A nanobody against an Enterobacterales glycosyltransferase

The surface this nanobody covered on its target, a glycosyltransferase from Enterobacterales, ran from glycine-containing loops across a patch of hydrophobic side chains to a helical stretch near the end of the chain. Structures and binding effects alike were computed, and none has been tested by experiment.

Target sequence: MKHYIGIKIDHNFVDSNKDRTILHIARLVEKKGTTYLIDAIKKIENHLDGFVVNIVGDGPLFNELKGKIESLGLDRHIKMLGEIPHEQVMNLVKTSSMLIVPSVTAKSGDSEGLPTVILEASANQVPVIGTYHAGIPEAIRDEVTGYLIDEKDINALGERIKFLIQNENLRNTLGKNARNLMCEKFDLDKQSFLLEQEYERLINEK

Starting nanobody: EVQLVESGGGLVQAGGSLRLSCVASGIDGKLIAMAWYRQPPGNERDWVATIVFSFIFYADSVKGRFTVSRDNAKNTLYLQMNSLEPEDTATYYCWDDPREIWGQGTLVTVSS

Here is the predicted structure of the unmutated complex.
């Protein structure tokens, strides 16, 4: 499912072409915390300023989450895209203003390790809001490359999303810092080429 | 069909070392993003470490004691565990993140 990195790595900050979109990519299971993103968007629905939330993925919670979006009146703000081709996923990663990874420990004890989509977003200068959960804090430097919030803290999640909505220069700065961290640890030209080879096959064969 | 098989577990005295291996068979492509988890007796599975390309990330509880490495020629992920403590006792699992496949696990017991 997960893989690394788009090709357009050295794009200038000034030339950034991000859409007014908020991205969440996950198999729709409890530990991915999609329900908390929906709740956070409800709390800030009057502050979305034309932003749309794209939820990419499928899973056992799909219908429950769709019903929740509808019951909260959020249909025009939150789009559940289901599983889509890898090329389209990569385009969303490259063009979204932020990525949200609100992972939690599920009631069953199921938890994340390190969601590698965080690294893909960072390589594309997209700031990530994640939780203090498992390996997520290893990939996000709070207030430098993105934000970290406590698990299930809907209020903090909403406030960070709203803050990024309102502050384009901040989004761009956090995204640039996120990419710089990746570049310091990686030969991104080499890794981008390898990542594209691993690609769509793994995602589409699910 | 991809399968992950861990080995190298066993009984070791506190302060000792073990090296775990996770061999992938039936692979079509490379081992890009892999992780180690552990499940202590009677507890939930905990994240230990993740390797993605050349990036390596560790849980706080194992930093400085455990080292992950990968041999792409052998399709093998390694976990070198040093300065083992009784709380490191667990079944250790290998995880292939893109393929979402778990290994069978290998038991590590650290005696006091």
């Amino acid at each position: 499912m997960k893989h690394y990195i788009g090709i357009k790595i050295d794009h200038n900050f000034v030339d950034s072409n991000k859409d007014r979109t908020i991205l969440h990519i996950a198999r729709l299971v409890e530990k991915k915390g999609t329900t908390y993103l929906i709740d956070a968007i409800k709390k800030i629905e009057n502050h979305l300023d034309g932003f749309v939330v794209n939820i990419v993925g499928d899973g056992p919670l799909f219908n429950e989450l769709k019903g929740k979006i509808e019951s909260l009146g959020l249909d025009r703000h939150i789009k559940m895209l289901g599983e889509i081709p890898h090329e389209q996923v990569m385009n969303l990663v490259k063009t979204s203003s932020m990525l949200i990874v609100p992972s939690v420990t599920a009631k069953s004890g199921d938890s994340e390790g390190l969601p590698t989509v965080i690294l893909e977003a960072s390589a594309n200068q997209v700031p990530v809001i994640g939780t203090y959960h498992a390996g997520i804090p290893e990939a996000i430097r709070d207030e430098v490359t993105g934000y970290l919030i406590d698990e299930k803290d809907i209020n903090a999640l909403g406030e960070r999303i709203k803050f990024l909505i309102q502050n384009e220069n901040l989004r761009n700065t956090l995204g640039k810092n996120a990419r710089n961290l990746m570049c310091e640890k990686f030969d991104l030209d080499k890794q981008s080429f390898l990542l594209e080879q691993e690609y769509e096959r793994l995602i589409n064969e699910k | 069909e991809v399968q992950l098989v861990e080995s190298g577990g066993g009984l070791v005295q506190a302060g000792g070392s073990l090296r775990l291996s996770c061999v992938a068979s039936g692979i079509d492509g490379k081992l890009i993003a892999m992780a180690w988890y552990r499940q202590p007796p009677g507890n939930e599975r905990d994240w230990v470490a993740t390797i993605v390309f050349s990036f390596i990330f560790y849980a706080d509880s194992v930093k400085g004691r455990f080292t992950v490495s990968r041999d792409n020629a052998k399709n093998t992920l390694y976990l070198q565990m040093n300065s083992l403590e009784p709380e490191d006792t667990a079944t250790y699992y290998c995880w292939d993140d893109p393929r979402e496949i778990w290994g069978q696990g290998t038991l590590v017991t650290v005696s006091s």

Numbering is sequential along each chain. At the start, the binder's framework residues Y37, E44 and W47 lay against the target's loops, and its K63 formed a salt bridge with target E138. CDR2 covered target L114, L119, M182 and F186, while CDR1 and CDR3 reached target E198, R201 and L202. Each round modified the best design so far.

The first round made K30N/F57Y. The binder's K30, in CDR1, had grazed target E198, while F57, in CDR2, rested on target L114, L119 and E138. The variant was predicted to be less able to bind and was dropped. It gave no reliable pose. A hydroxyl beside two leucines may have been costly, but this round could not separate the changes.

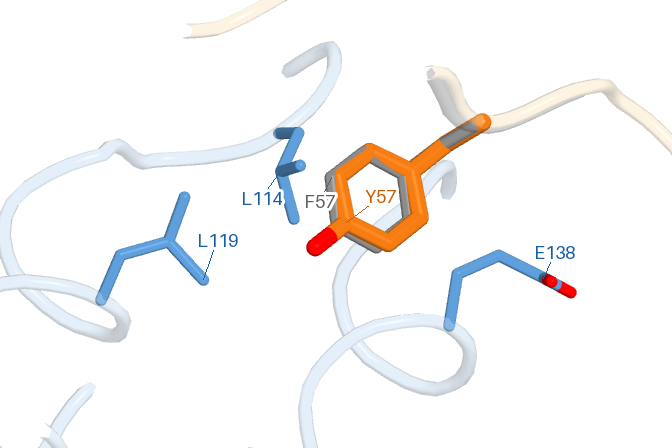
F57Y overlaid on the earlier pose near target L114, L119 and E138, with the old side chain gray, the new one orange and the target's residues blue. In every panel, a dashed line is a polar contact in that particular model; the discussion ignores those that don't recur across predictions.

Round two tried R99V in CDR3, where the arginine lay against target L202. This loosened the predicted hold on the target, and the starting design stayed. The model could not place the variant with confidence. Arginine's long aliphatic stem can cover a leucine, and valine may have been too short to do so.

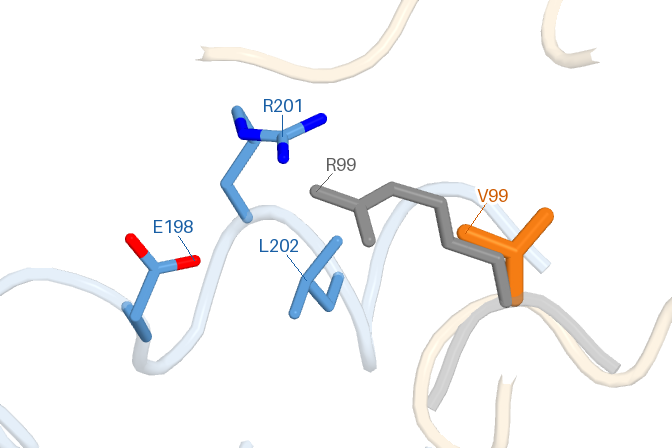
R99V overlaid on the earlier pose near target E198, R201 and L202.

Next came Y58W, at a CDR2 tyrosine that only brushed target E138. With this change the modelled association deteriorated, and it was set aside. No dependable pose emerged, and so marginal a contact does little to explain the loss.

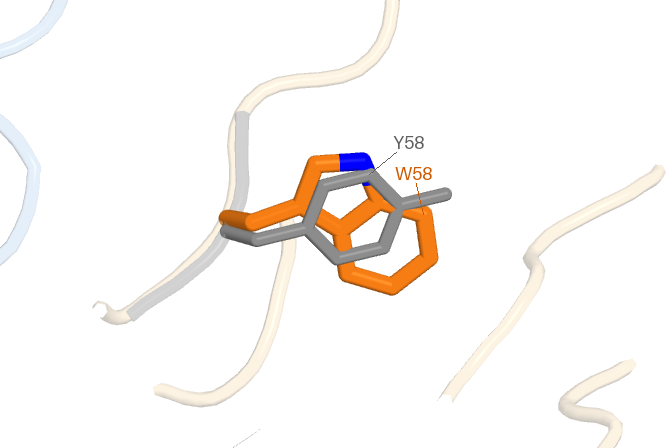
Y58W, with no target residue close enough to be drawn.

Round four made D97T in CDR3, where the aspartate hydrogen-bonded to target T116. I'd call it a loser for predicted binding, and D97 was retained. The variant's placement was uncertain. Threonine can hydrogen-bond too, but it is shorter and uncharged, and probably could not stand in for the carboxylate.

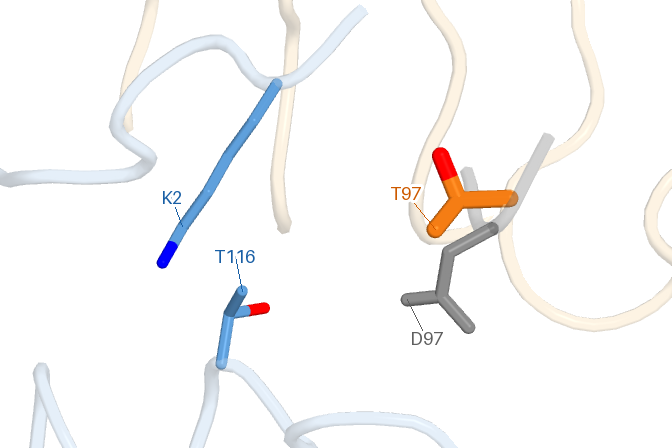
D97T near target K2 and T116.

Round five changed the neighboring residue with P98R. The proline had sat against target L202. This variant was expected to bind better and became the best design so far. The arginine itself found no stable partner. Instead the binder shifted, and its I32, F53 and R99 lost their contacts with target E198, F186 and L202, respectively. Those losses do not explain a gain, though removing proline's backbone constraint may have let CDR3 accommodate a better overall seating.

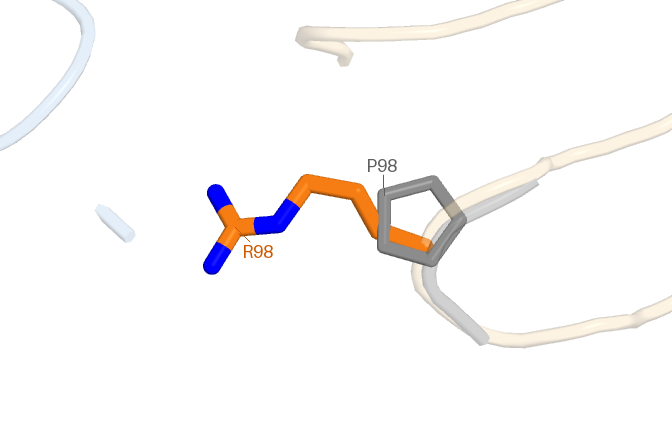
P98R, with the old binder overlaid on the new pose and no target residue close enough to be drawn.

On that background, round six tried G29R/Y58W. The binder's G29, in CDR1, lay at the edge of contact with target E205, as Y58 did with target E138. The pair left the predicted hold far looser and was discarded. There was no trustworthy pose. Y58W had already fared badly alone, but on a different background, so I cannot say how much the loss of a flexible glycine added.

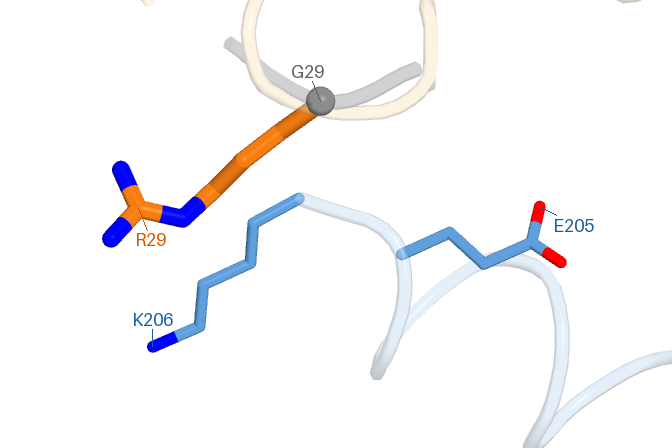
G29R overlaid on the earlier pose near target E205 and K206.

Round seven combined F53L/F57W in CDR2. By then F53 leaned on target Y199, and F57 touched target L114, L119, E138 and K185. With both changes the modelled association deteriorated sharply, and neither was kept. No clear binding mode remained. Leucine may have covered the tyrosine poorly, or tryptophan may have crowded a site that fitted a smaller ring.

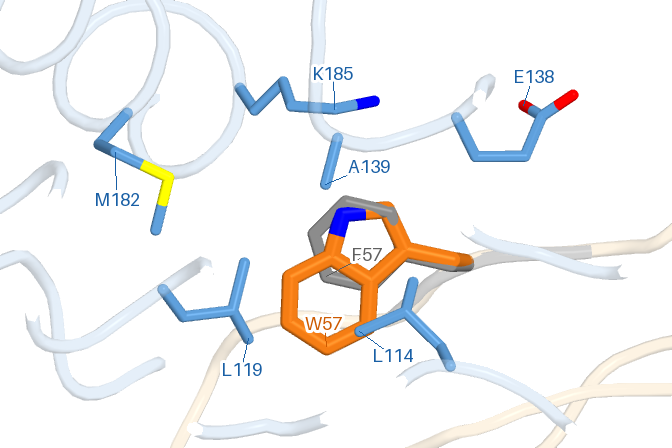
F57W overlaid on the earlier pose among target L114, L119, E138, A139, M182 and K185.

Round eight took F57Y alone, at that same ring between the target's leucines, E138 and K185. I'd call it a heavy loser in the predictions, and the phenylalanine stayed. The model found no convincing pose. Since the only addition was a hydroxyl, the site probably lacked either room for it or a hydrogen-bond partner to repay its burial.

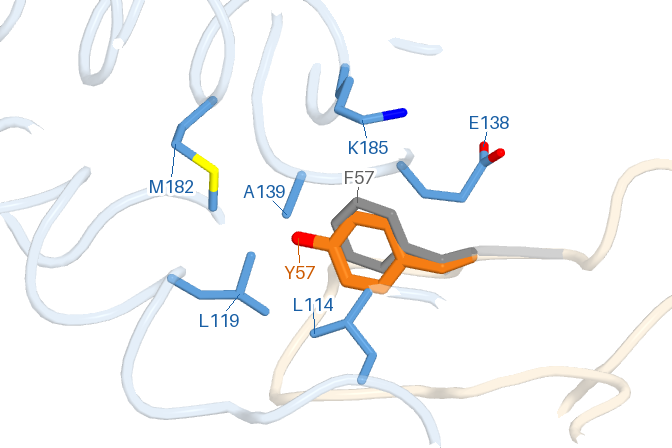
F57Y overlaid on the earlier pose among target L114, L119, E138, A139, M182 and K185.

Round nine made A33N in CDR1, where the alanine just reached target T116. The variant was predicted to be much less able to bind and was rejected. Its pose was unresolved. The light contact may have concealed a tight space, poorly suited to a larger, polar amide.

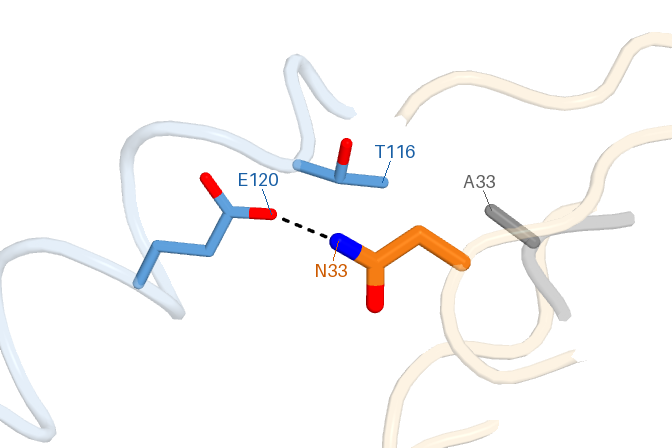
A33N near target T116 and E120.

Round ten tried R99N, at a CDR3 arginine that no longer had a consistent target contact. This left the computed hold about as it was, so the best design so far did not change. The asparagine skimmed target K2, and the binder moved, bringing its A33 against target I5 and its F53 against target I7. Position 99 had presumably become more forgiving once it left target L202, although valine was not retried in that setting.

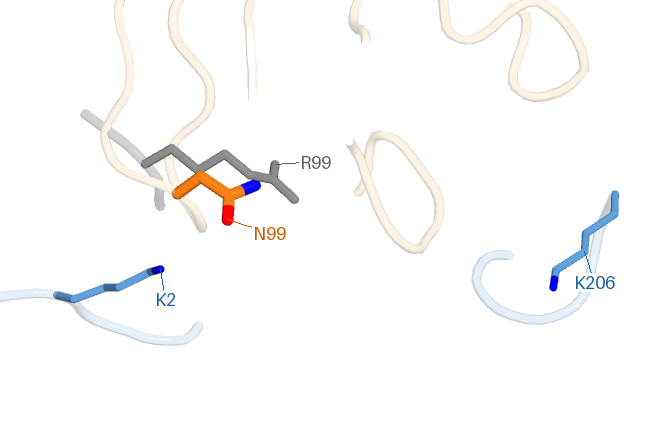
R99N near target K2 and K206.

Round eleven made V52N in CDR2, where the valine nestled against target T116 and L119. With asparagine the predicted association fell off steeply, and V52 was kept. The variant could not be positioned reliably. The two side chains are similar in size, so the likely trouble was an amide giving up water to face a leucine that could offer no hydrogen bond.

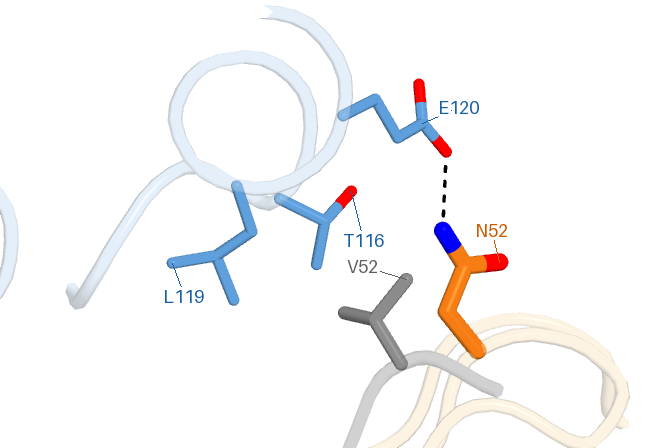
V52N near target T116, L119 and E120.

Round twelve paired D28E/A33W in CDR1. D28 had no lasting contact with the target, and A33 lay lightly against target T116. I'd call the pair a major loser for modelled binding, and it went no further. No credible pose came out. I suspect the bulky tryptophan, since asparagine had also been poorly tolerated there, but D28E was never tested alone.

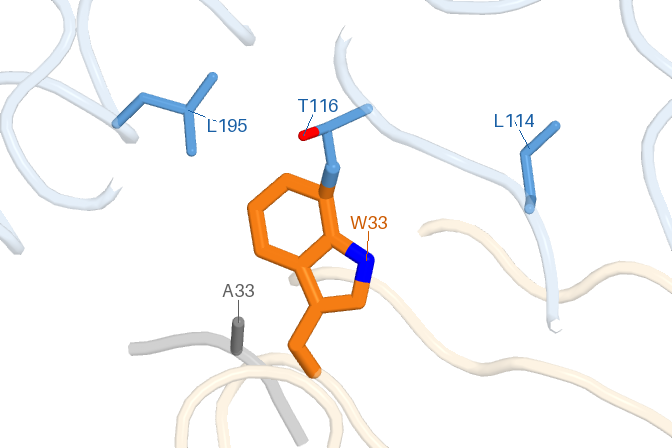
A33W near target L114, T116 and L195.

Round thirteen made F55Y in CDR2, where the ring rested on target M182 and F186. This variant was expected to be far less able to bind and was dropped. The model did not settle on a pose. As at position 57, the added hydroxyl probably made the ring too long or too polar for its hydrophobic surroundings.

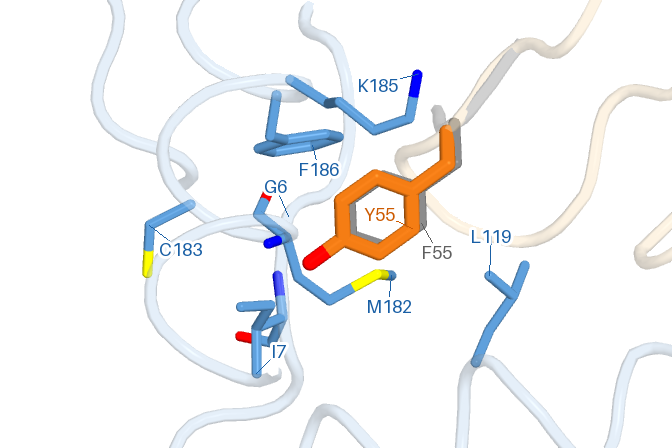
F55Y overlaid on the earlier pose among target I7, L119, M182, K185 and F186.

Round fourteen tried F55I, again replacing the ring on target M182 and F186. It left the predicted hold essentially unchanged and was not adopted. The binder shifted, and the isoleucine met target K185 and F186, giving up M182. Apparently a nonpolar side chain could serve here without being aromatic.

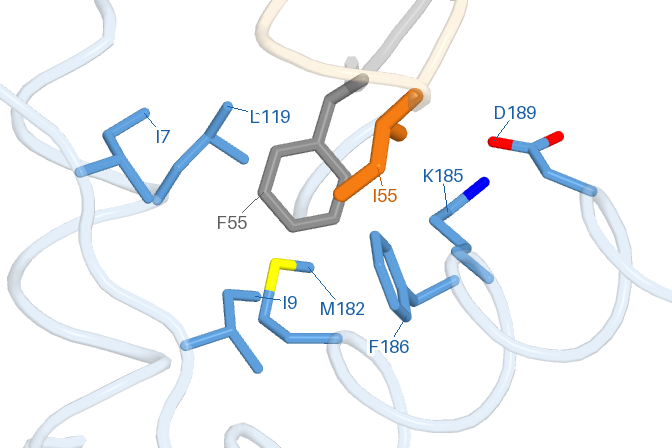
F55I among target I7, L119, M182, K185, F186 and D189.

Round fifteen made F55L at that same contact with target M182 and F186. With leucine the modelled association improved, and this became the best design so far. L55 lay against target K185 and F186, and the binder's V52 gained a contact with target I5. Isoleucine had reached the same partners, so the difference was probably shape. Leucine branches farther from the backbone and may have fitted more easily against the lysine stem and the aromatic ring.

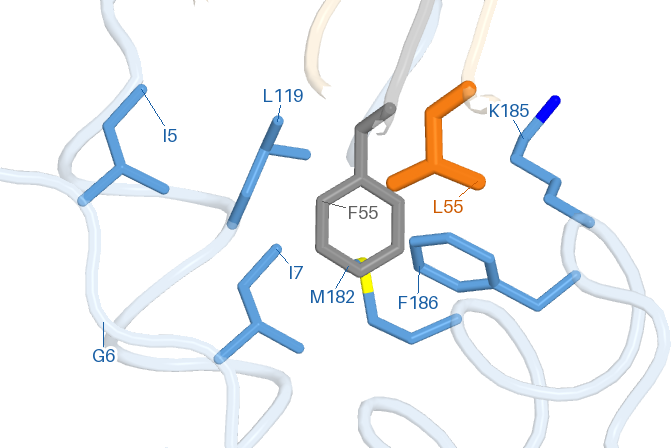
F55L among target I5, I7, L119, M182, K185 and F186.

Round sixteen combined K30D/F53Y. The binder's K30 now sat near the like charge of target R201, while F53 touched target I5, L195 and Y199. I'd call the pair a winner for predicted binding, and both changes were carried forward. D30 had no persistent partner, and Y53 kept only target I5. Elsewhere, the binder's I56 gained a backbone hydrogen bond to target D189, F57 reached target A139, and R98 met target M1. Relief of charge repulsion could have helped, as could a reseating of CDR2 around the tyrosine, but neither change was isolated.

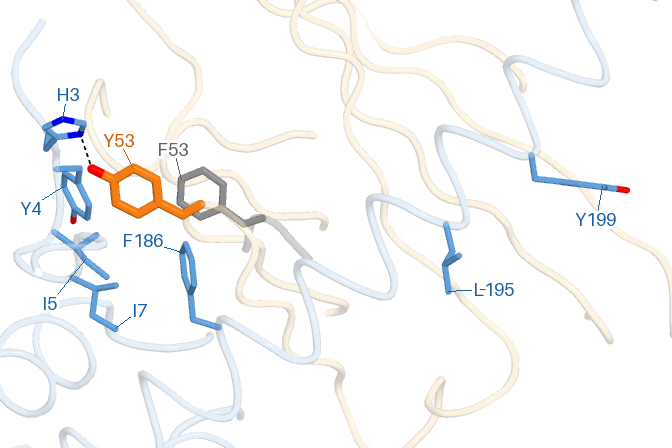
F53Y among target Y4, I5, I7, F186, L195 and Y199.

Round seventeen made F57D, at the ring then surrounded by target L114, L119, E138, A139 and K185. The variant was predicted to be far less able to bind, and F57 stayed. It had no well-defined pose. Aspartate removed the nonpolar surface that covered the leucines and would have put a negative charge near E138, costs that the nearby lysine presumably could not offset.

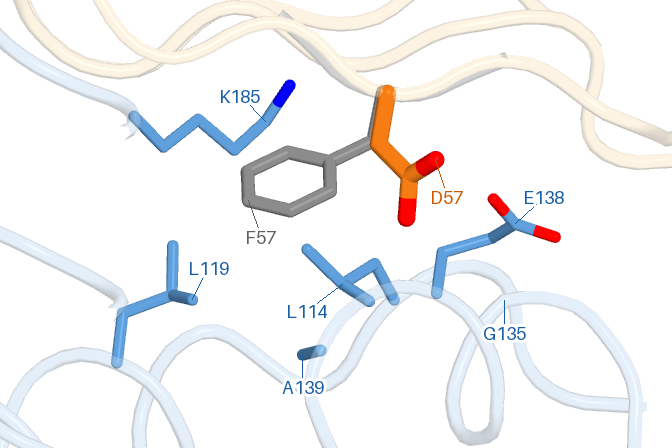
F57D overlaid on the earlier pose among target L114, L119, G135, E138, A139 and K185.

Round eighteen tried I56L/R99Y. The backbone of I56, in CDR2, hydrogen-bonded to target K185 and D189, and R99 lay against target M1. The pair tightened the predicted hold and was kept. L56 preserved the backbone bonds and also packed against target D189. Y99 found no regular partner, and the binder's R98 lost target M1. Closer packing at position 56 is a plausible reason, though the gain can only be assigned to the pair.

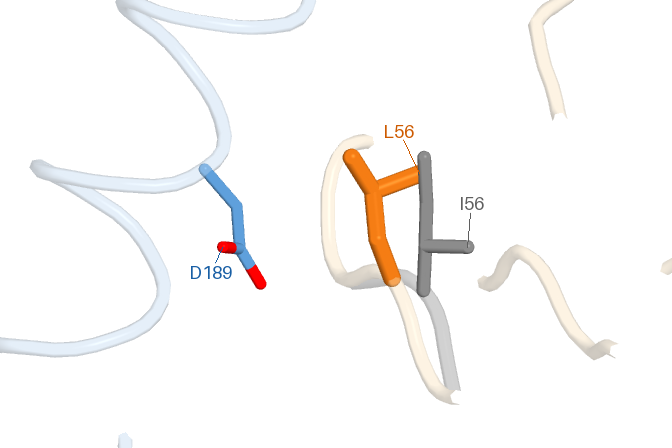
I56L beside target D189.

That design was the overall best, carrying K30D/F53Y/F55L/I56L/P98R/R99Y. It was predicted to bind far better than the starting nanobody, and its interface was modelled with confidence.

Final nanobody: EVQLVESGGGLVQAGGSLRLSCVASGIDGDLIAMAWYRQPPGNERDWVATIVYSLLFYADSVKGRFTVSRDNAKNTLYLQMNSLEPEDTATYYCWDDRYEIWGQGTLVTVSS

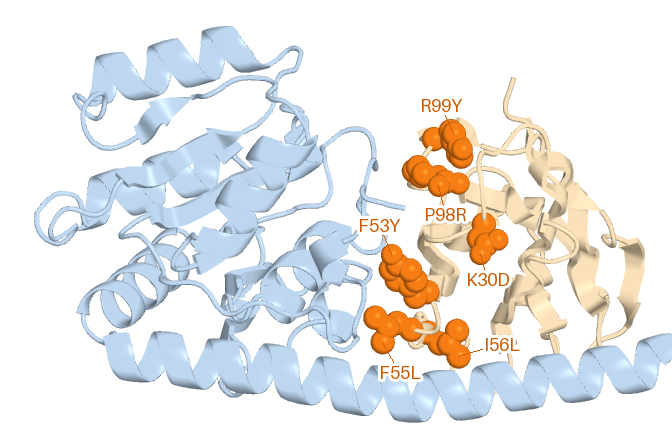
The final complex, with the target pale blue, the binder pale orange and the side chains that differ from the start as orange spheres.

What the predictions favored against this target was a closely fitted, largely hydrophobic CDR2. They preferred phenylalanine at binder position 57, over target L114 and L119, a small nonpolar valine at 52 against target L119, and leucine at 55 against target K185 and F186. Y53, finally lying on target Y4, I7 and K8, and L56, with its backbone bonded to target K185 and D189, were each favored as part of a pair.

Around that core, the modelled interface kept binder D97 hydrogen-bonded to target T116, Y37, E44 and W47 on the target's loops, and K63 paired with target E138. The binder's framework also offered R19 for a salt bridge with target E200 and R70 against target F193 and Q197, though no framework position was varied. Arginine was preferred to proline at binder position 98 without making a lasting contact.

The predictions argued against tyrosine at binder positions 55 and 57, aspartate at 57, asparagine at 52 and threonine at 97. They also discouraged enlarging A33 or Y58, even though both made only glancing contact with the target.